# Side-chain swaps in a minibinder against a putative adenylate kinase

This site on a putative adenylate kinase from Methanobacteriaceae mixes exposed hydrophobic side chains with acidic residues and open loop backbone. A binder has to cover the nonpolar surface without stranding the polar groups beside it.

Target sequence: MSVILITGTPGTGKTTVSKLLSQKLSIPLVAVNDLVEEKHLYHGYDPEKGYKEVDMEDLCHELETIIINFQKDGLIIEGHLAHFLENSDLIDCVVVLRARPDILIKRLSKRNWPESKVNENVEAEALDICTFEAVENHVNKVNEVDTTDLEVEDVVDLIIKIVNGEKHIPPGDVNFLEYMYKS

Starting design, a 70-residue helical minibinder: GLEELEAKMEYYLKLLYELRAEFIEIVRSGDTSDETLRRLKKVLGEYQEVAGFLYETLAQIREAIKRANQ

In silico complex, binder last:
Amino acid sequence: MSVILITGTPGTGKTTVSKLLSQKLSIPLVAVNDLVEEKHLYHGYDPEKGYKEVDMEDLCHELETIIINFQKDGLIIEGHLAHFLENSDLIDCVVVLRARPDILIKRLSKRNWPESKVNENVEAEALDICTFEAVENHVNKVNEVDTTDLEVEDVVDLIIKIVNGEKHIPPGDVNFLEYMYKS
Amino acid sequence: GLEELEAKMEYYLKLLYELRAEFIEIVRSGDTSDETLRRLKKVLGEYQEVAGFLYETLAQIREAIKRANQ
């Protein structure tokens, strides 16, 4: 059975896509953000800033434990930090969801976030950051799926083809750099 | 001035396009040797550094335009 990482910039639809994929494949789903909160996978408490930094070492160890328990049945791991799992031998497939930056800014502007946080994420998407980070750890396992003009059902059907080996969408065809300087 | 900032922006964008092309070329080569993986990490580090410079330059351009309109 397959261990599938679904990653991408916030707002690319990871949660919705992963839930439908989990239902269609009948395999469990681990949401990284939920795991971090449930298992307290962060460095100390920083009362000065009022927020916590994710403990990536502990997160990776926890994910490896979960993968070993489910590798026979299959597993979906979803989150914008999922691709930082360093032990690539445990992973069969990495899917990076992409979204055109002008669409992404509209989606993220609906969240109650500071403008700077919205801009940072939209700029990260324009700069291919999630894809390049995913490739650094999982060089031959990364597929990019541009969700801009696709419905959730279409994205999920495409991911199923990727997982089944019927399709491979290597990094490079999605290039949003022009959105860094559209003024 | 604004012309100097725009020239920096164009220079950094050119570098980003070149580094991106190099990164993708290495990825698509299929070479997973330790030397190649180290080179991928180096190219990504340079890409991220130049992206930081572009971000700063764009912020300065936006501020300059904002002040000119006041």
């Amino acid at each position: 059975m397959s261990v599938i990482l679904i990653t991408g910039t916030p707002g690319t639809g990871k949660t919705t896509v992963s839930k439908l994929l989990s239902q269609k494949l009948s395999i469990p789903l681990v949401a990284v953000n939920d795991l971090v909160e449930e298992k307290h996978l962060y460095h100390g408490y920083d009362p000065e800033k009022g927020y916590k930094e994710v403990d990536m070492e502990d997160l990776c160890h926890e994910l490896e434990t979960i993968i070993i328990n489910f590798q026979k049945d299959g597993l979906i791991i979803e989150g914008h930090l999922a691709h930082f799992l360093e032990n690539s031998d445990l992973i069969d497939c990495v899917v990076v969801l992409r979204a055109r930056p002008d669409i992404l800014i509209k989606r993220l502007s609906k969240r109650n976030w500071p403008e700077s946080k919205v801009n940072e994420n939209v700029e990260a998407e324009a700069l291919d950051i999630c894809t390049f980070e995913a490739v650094e750890n999982h060089v031959n396992k990364v597929n990019e799926v541009d969700t801009t003009d696709l419905e959730v059902e279409d994205v999920v059907d495409l991911i199923i083809k990727i997982v089944n080996g019927e399709k491979h969408i290597p990094p490079g065809d999605v290039n949003f750099l022009e959105y860094m300087y559209k003024s | 001035g604004l012309e100097e900032l725009e020239a920096k922006m164009e220079y950094y964008l050119k570098l980003l396009y070149e580094l991106r092309a190099e990164f993708i070329e290495i990825v698509r080569s299929g070479d997973t040797s330790d030397e190649t993986l180290r080179r991928l990490k180096k190219v990504l580090g340079e890409y991220q550094e130049v992206a930081g410079f572009l971000y700063e330059t764009l912020a300065q351009i936006r501020e300059a335009i904002k002040r000119a309109n006041q």

All structures and binding effects here are computed, and none has been tested by experiment. Each trial modifies the working design, the highest-ranked variant so far, and is compared with it. Swapped positions always belong to the binder.

## Trial 1

The swaps are R to V at position 20 and I to N at position 24, both in helix 1. R20 forms a salt bridge with target D128, hydrogen-bonds to the backbone of G172 and V174, and touches N175 and L177. I24 rests against target G172.

The variant ranks far lower. V20 only grazes the target, while N24 adds a hydrogen bond to the target's G172 backbone. Losing arginine's polar network is the likely cause, although the two swaps are not separated.

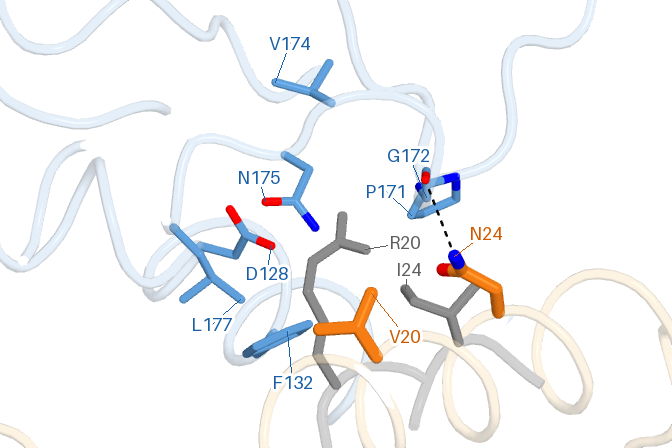
R to V at position 20 and I to N at position 24 near target D128, G172 and V174, with old side chains gray, new ones orange and target residues blue. Throughout, dashed lines are the polar contacts of just the one model drawn; the text goes by what most predictions agree on, which may be fewer bonds.

## Trial 2

In helix 2, L to H at position 54 replaces a leucine lying against target M180. Predicted affinity is essentially unchanged. Histidine also meets M180, so this contact apparently does not require leucine.

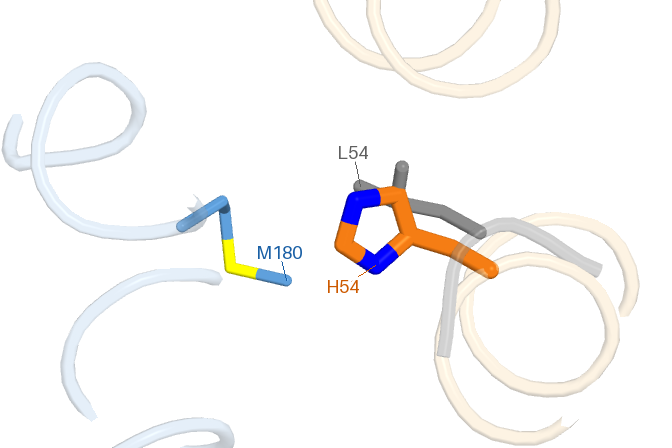
L to H at position 54, beside target M180.

## Trial 3

L to F at position 13 enlarges a helix 1 residue that touches target Y181. The variant ranks about level. The ring keeps Y181 and reaches target M180, an added contact with no evident benefit.

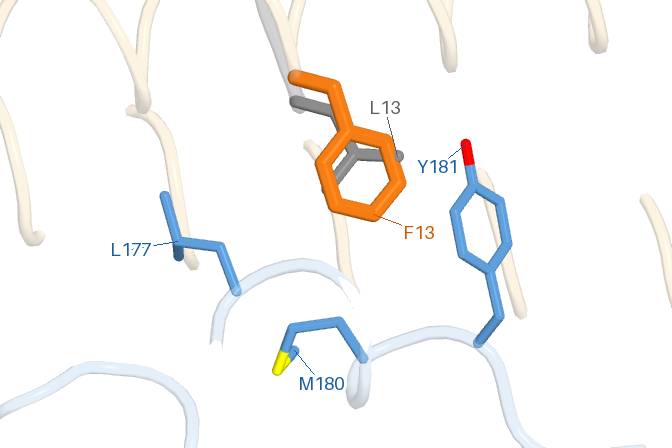
L to F at position 13, with target L177, M180 and Y181.

## Trial 4

F to I at position 23 removes a helix 1 ring that contacts target F132 and V135. The result is a predicted gain, and the swap enters the working design.

I23 retains only F132, but binder I24, R28 and T32 gain packing against target F132, P170 and N140, respectively. The smaller side chain may let the surrounding surfaces settle together.

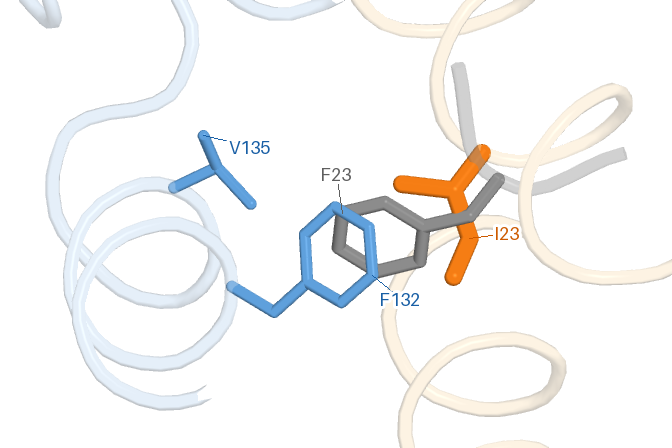
F to I at position 23, facing target F132 and V135.

## Trial 5

Y to L at position 17 replaces a helix 1 tyrosine that touches target L177 and hydrogen-bonds to the E178 backbone. The ranking hardly moves. Leucine keeps the L177 contact without the hydrogen bond, suggesting that this bond contributes little.

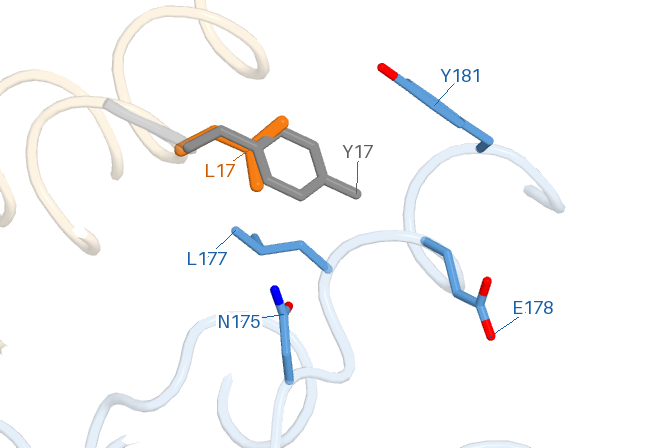
Y to L at position 17, near target L177 and E178.

## Trial 6

Y to H at position 17 alters the same contacts with target L177 and E178. Predicted affinity stays about the same. Histidine likewise retains only L177, which seems to accept quite different partners.

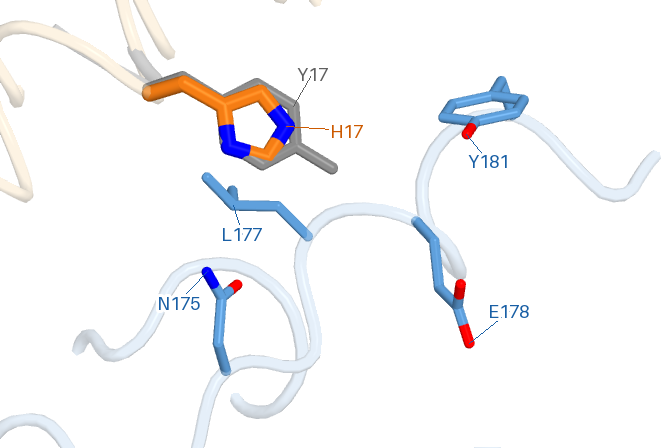
Y to H at position 17, near target L177 and E178.

## Trial 7

R to M at position 28 accompanies R to Y at position 62. In helix 1, R28 pairs with target D173 and hydrogen-bonds to the backbone of P170 and P171. In helix 2, R62 forms a salt bridge with target E123.

This variant is predicted to bind more weakly. M28 merely leans on P170, and Y62 hydrogen-bonds to E123. Both salt bridges and the backbone bonds disappear together, so the cost may be cumulative and cannot be assigned to either swap.

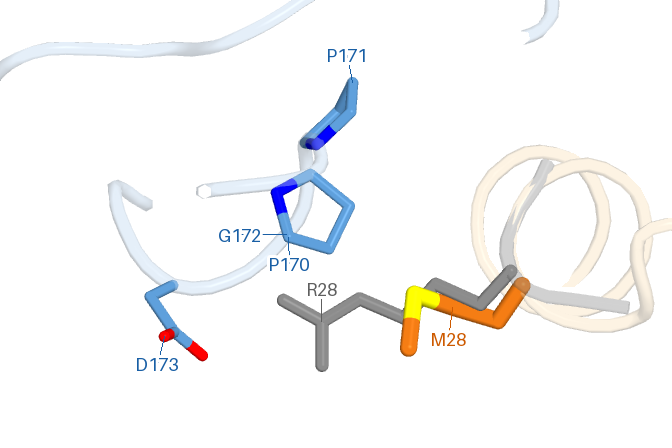
R to M at position 28, beside target P170, P171 and D173.

## Trial 8

A to M at position 51 lengthens a helix 2 residue that just brushes target L127. There is no clear predicted change. Methionine contacts target L127 and I129, but binder L54 loses target M180, perhaps offsetting the new packing.

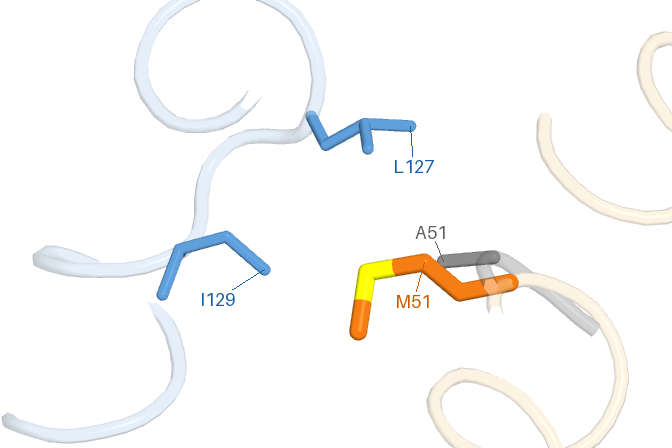
A to M at position 51, with target L127 and I129.

## Trial 9

Helix 2 receives L to M at position 40 and A to F at position 51. L40 touches target V139, while A51 scarcely reaches target L127.

Predicted affinity is lower. M40 keeps V139, and F51 spreads across target E123, A124, L127 and I129. Binder Y55 moves from target E123 to E120, hinting that the rigid ring crowds its neighbors, though M40 could also contribute.

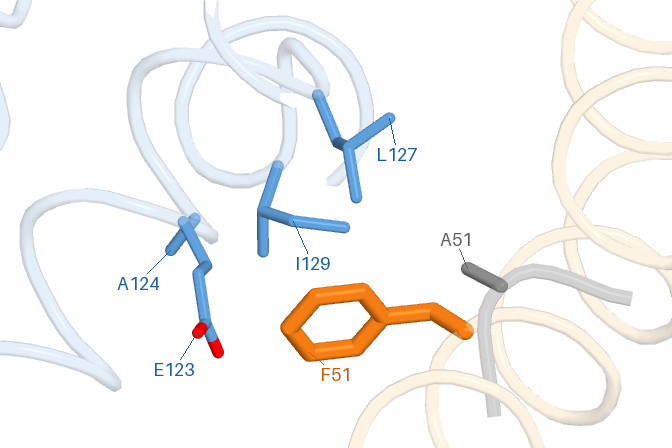
A to F at position 51, among target E123, A124, L127 and I129.

## Trial 10

Y to H at position 17 is combined with L to F at position 40. Y17 contacts target L177 and E178, and L40 contacts target V139.

A large predicted loss follows. H17 keeps L177, F40 lies against target V135 and E136, and the binder shifts on the target. Since the histidine swap alone is neutral, the bulky ring at position 40 is the probable cause.

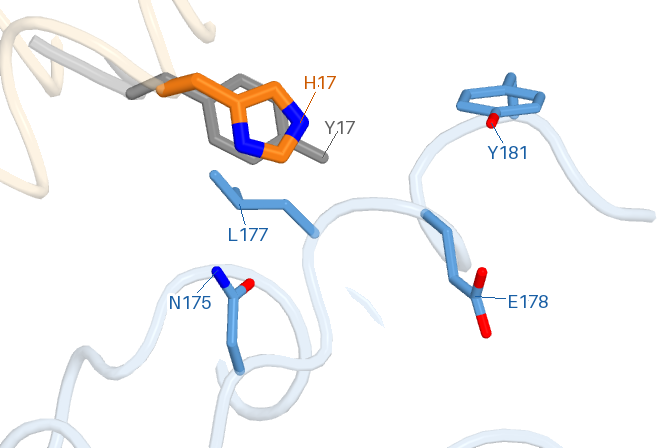
Y to H at position 17, with target N175, L177, E178 and Y181.

## Trial 11

The swaps are Y to R at position 17 and V to I at position 27, both in helix 1. Y17 meets target L177 and E178, while V27 sits against target V135 and P171.

The variant ranks alongside the working design. R17 keeps L177 and I27 keeps both partners, so the nonpolar contacts appear adequately preserved.

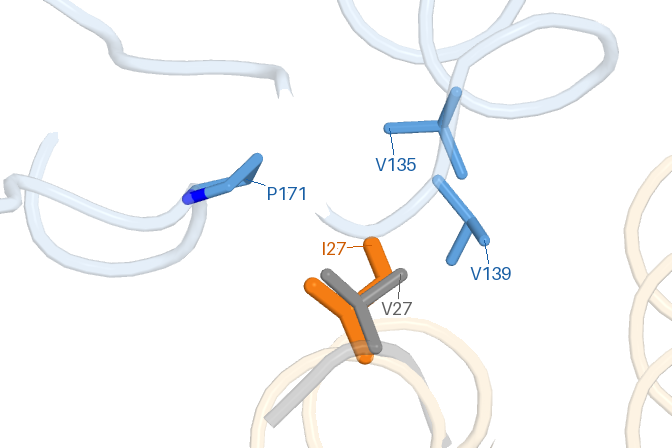
V to I at position 27, near target V135, V139 and P171.

## Trial 12

Q to F at position 48 replaces a helix 2 glutamine with no persistent target contact. The variant is predicted to bind more tightly and becomes the working design.

F48 lies against target I129, F132 and E133. The ring probably helps by covering hydrophobic surface that the polar glutamine leaves unused.

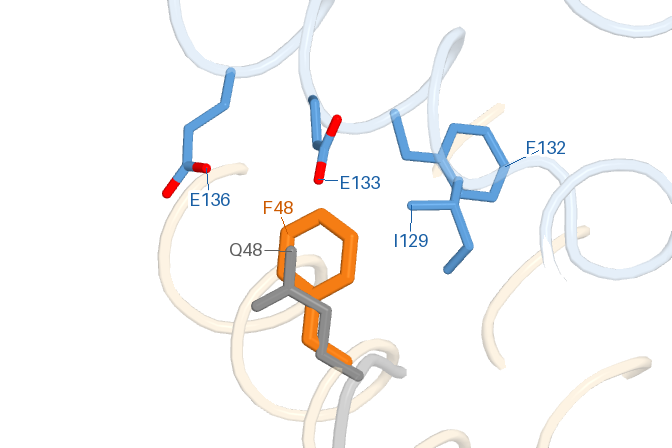
Q to F at position 48, facing target I129, F132 and E133.

## Trial 13

R to K at position 20 is paired with R to Q at position 62. R20 links target D128 to the G172 and V174 backbone, while R62 touches target N119 and pairs with E123.

Predicted affinity holds roughly steady. K20 preserves the D128 salt bridge and the V174 hydrogen bond, whereas Q62 makes no lasting contact. A long cation seems sufficient at position 20, and the salt bridge from position 62 appears dispensable.

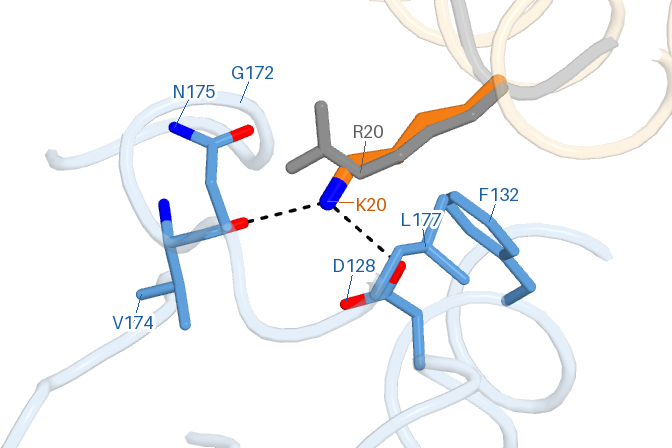
R to K at position 20, with target D128, F132 and V174.

## Trial 14

This trial makes T to V at position 32, in the binder's loop, and Y to F at position 47, in helix 2. T32 skims target V139 and N140. Y47 contacts target L127 and F132 and hydrogen-bonds to the L127 backbone.

The variant ranks far lower. It has no reliably modeled placement on the target, so its contacts cannot be read. Each swap removes a hydroxyl, and the hydrogen-bonded one on Y47 is the likelier to matter, though no variant isolates it.

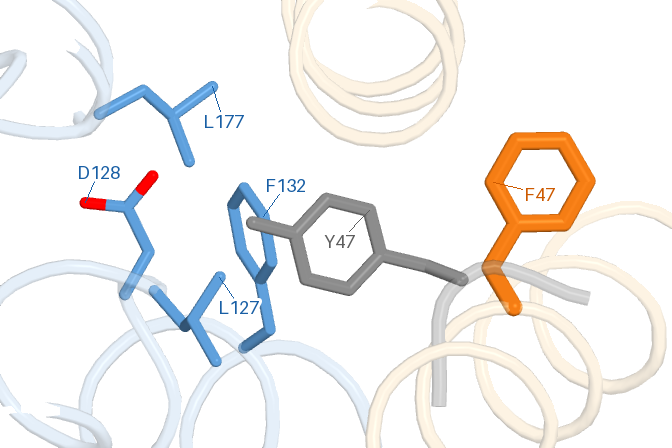
Y to F at position 47, overlaid on the working design's pose near target L127, D128 and F132.

## Trial 15

L to A at position 54 and Y to R at position 55 alter adjacent helix 2 residues. L54 touches target M180, and Y55 rests on target E123 and L127.

The pair ranks higher, and both swaps are carried forward. R55 keeps L127, forms a salt bridge with E123 and hydrogen-bonds to the target's E120 backbone. A54 hardly reaches M180, but binder M9 now does, and binder E6 hydrogen-bonds to target Y181. A cation plausibly suits this acidic patch, although the smaller alanine may share the credit.

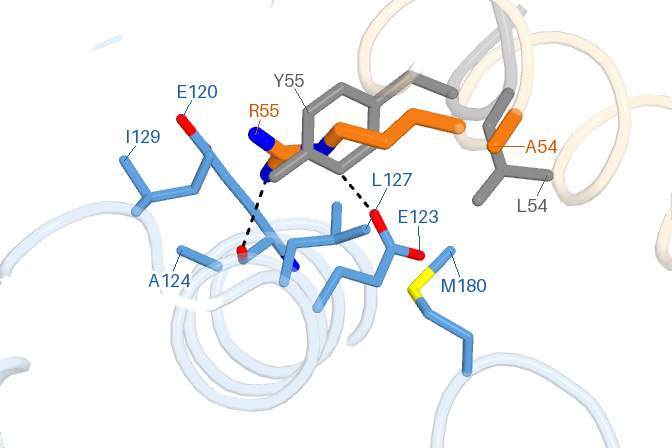
L to A at position 54 and Y to R at position 55, with target E120, E123, L127 and M180.

## Trial 16

R to W at position 28 replaces the arginine that engages target D173 and the P170 and P171 backbone. The ranking is about even, and arginine stays. Tryptophan loses the salt bridge but keeps the P171 hydrogen bond and covers target P170 and G172, which may compensate.

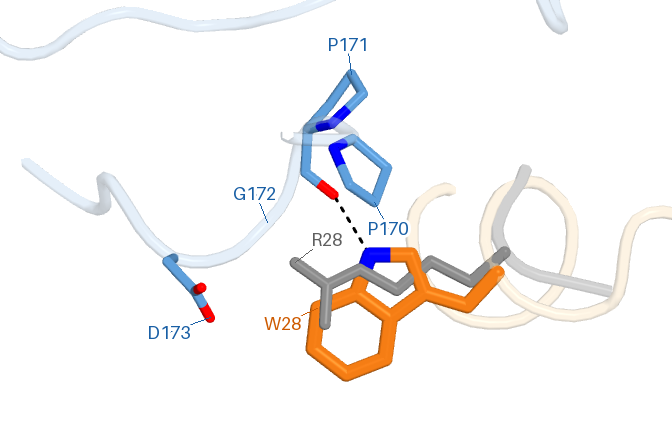
R to W at position 28, beside target P170, P171, G172 and D173.

## The final design

The best design overall carries I23, F48, A54 and R55. It ranks far higher than the start, and its interface is predicted with confidence.

Final sequence: GLEELEAKMEYYLKLLYELRAEIIEIVRSGDTSDETLRRLKKVLGEYFEVAGFARETLAQIREAIKRANQ

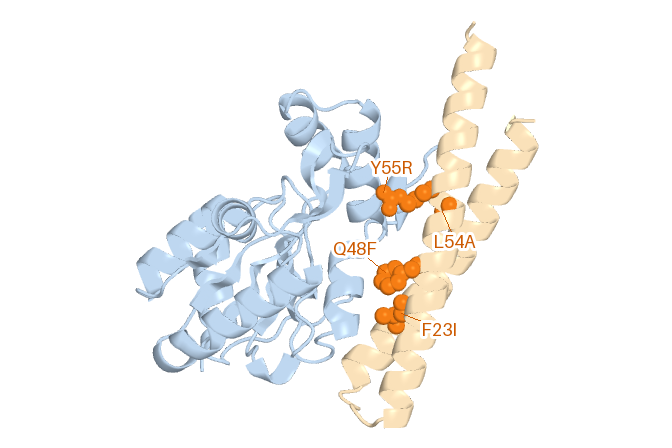
The final complex, with the target pale blue, the binder pale orange and side chains that differ from the start as orange spheres.

## What the predictions favor

The predictions favor a hydrophobic center around target F132, with isoleucine at binder position 23 and phenylalanine at 48, supported by binder I24, L44 and Y47. Polar anchors, inferred from paired swaps, surround it. Position 20 suits a long cation reaching target D128 and the loop backbone, and 47 a tyrosine bonding to the target's L127 backbone. Position 28 suits a donor to the target's P171 backbone, while arginine at 55, together with alanine at 54, is favored opposite target E120 and E123.

Binder positions 13, 17 and 27 tolerate the alternatives tried without a predicted gain. The models argue against a large ring at 40, combining M40 with F51, and pairing M28 with Y62. They also strongly disfavor the variants that lack the positive charge at 20 or the hydroxyls at 32 and 47.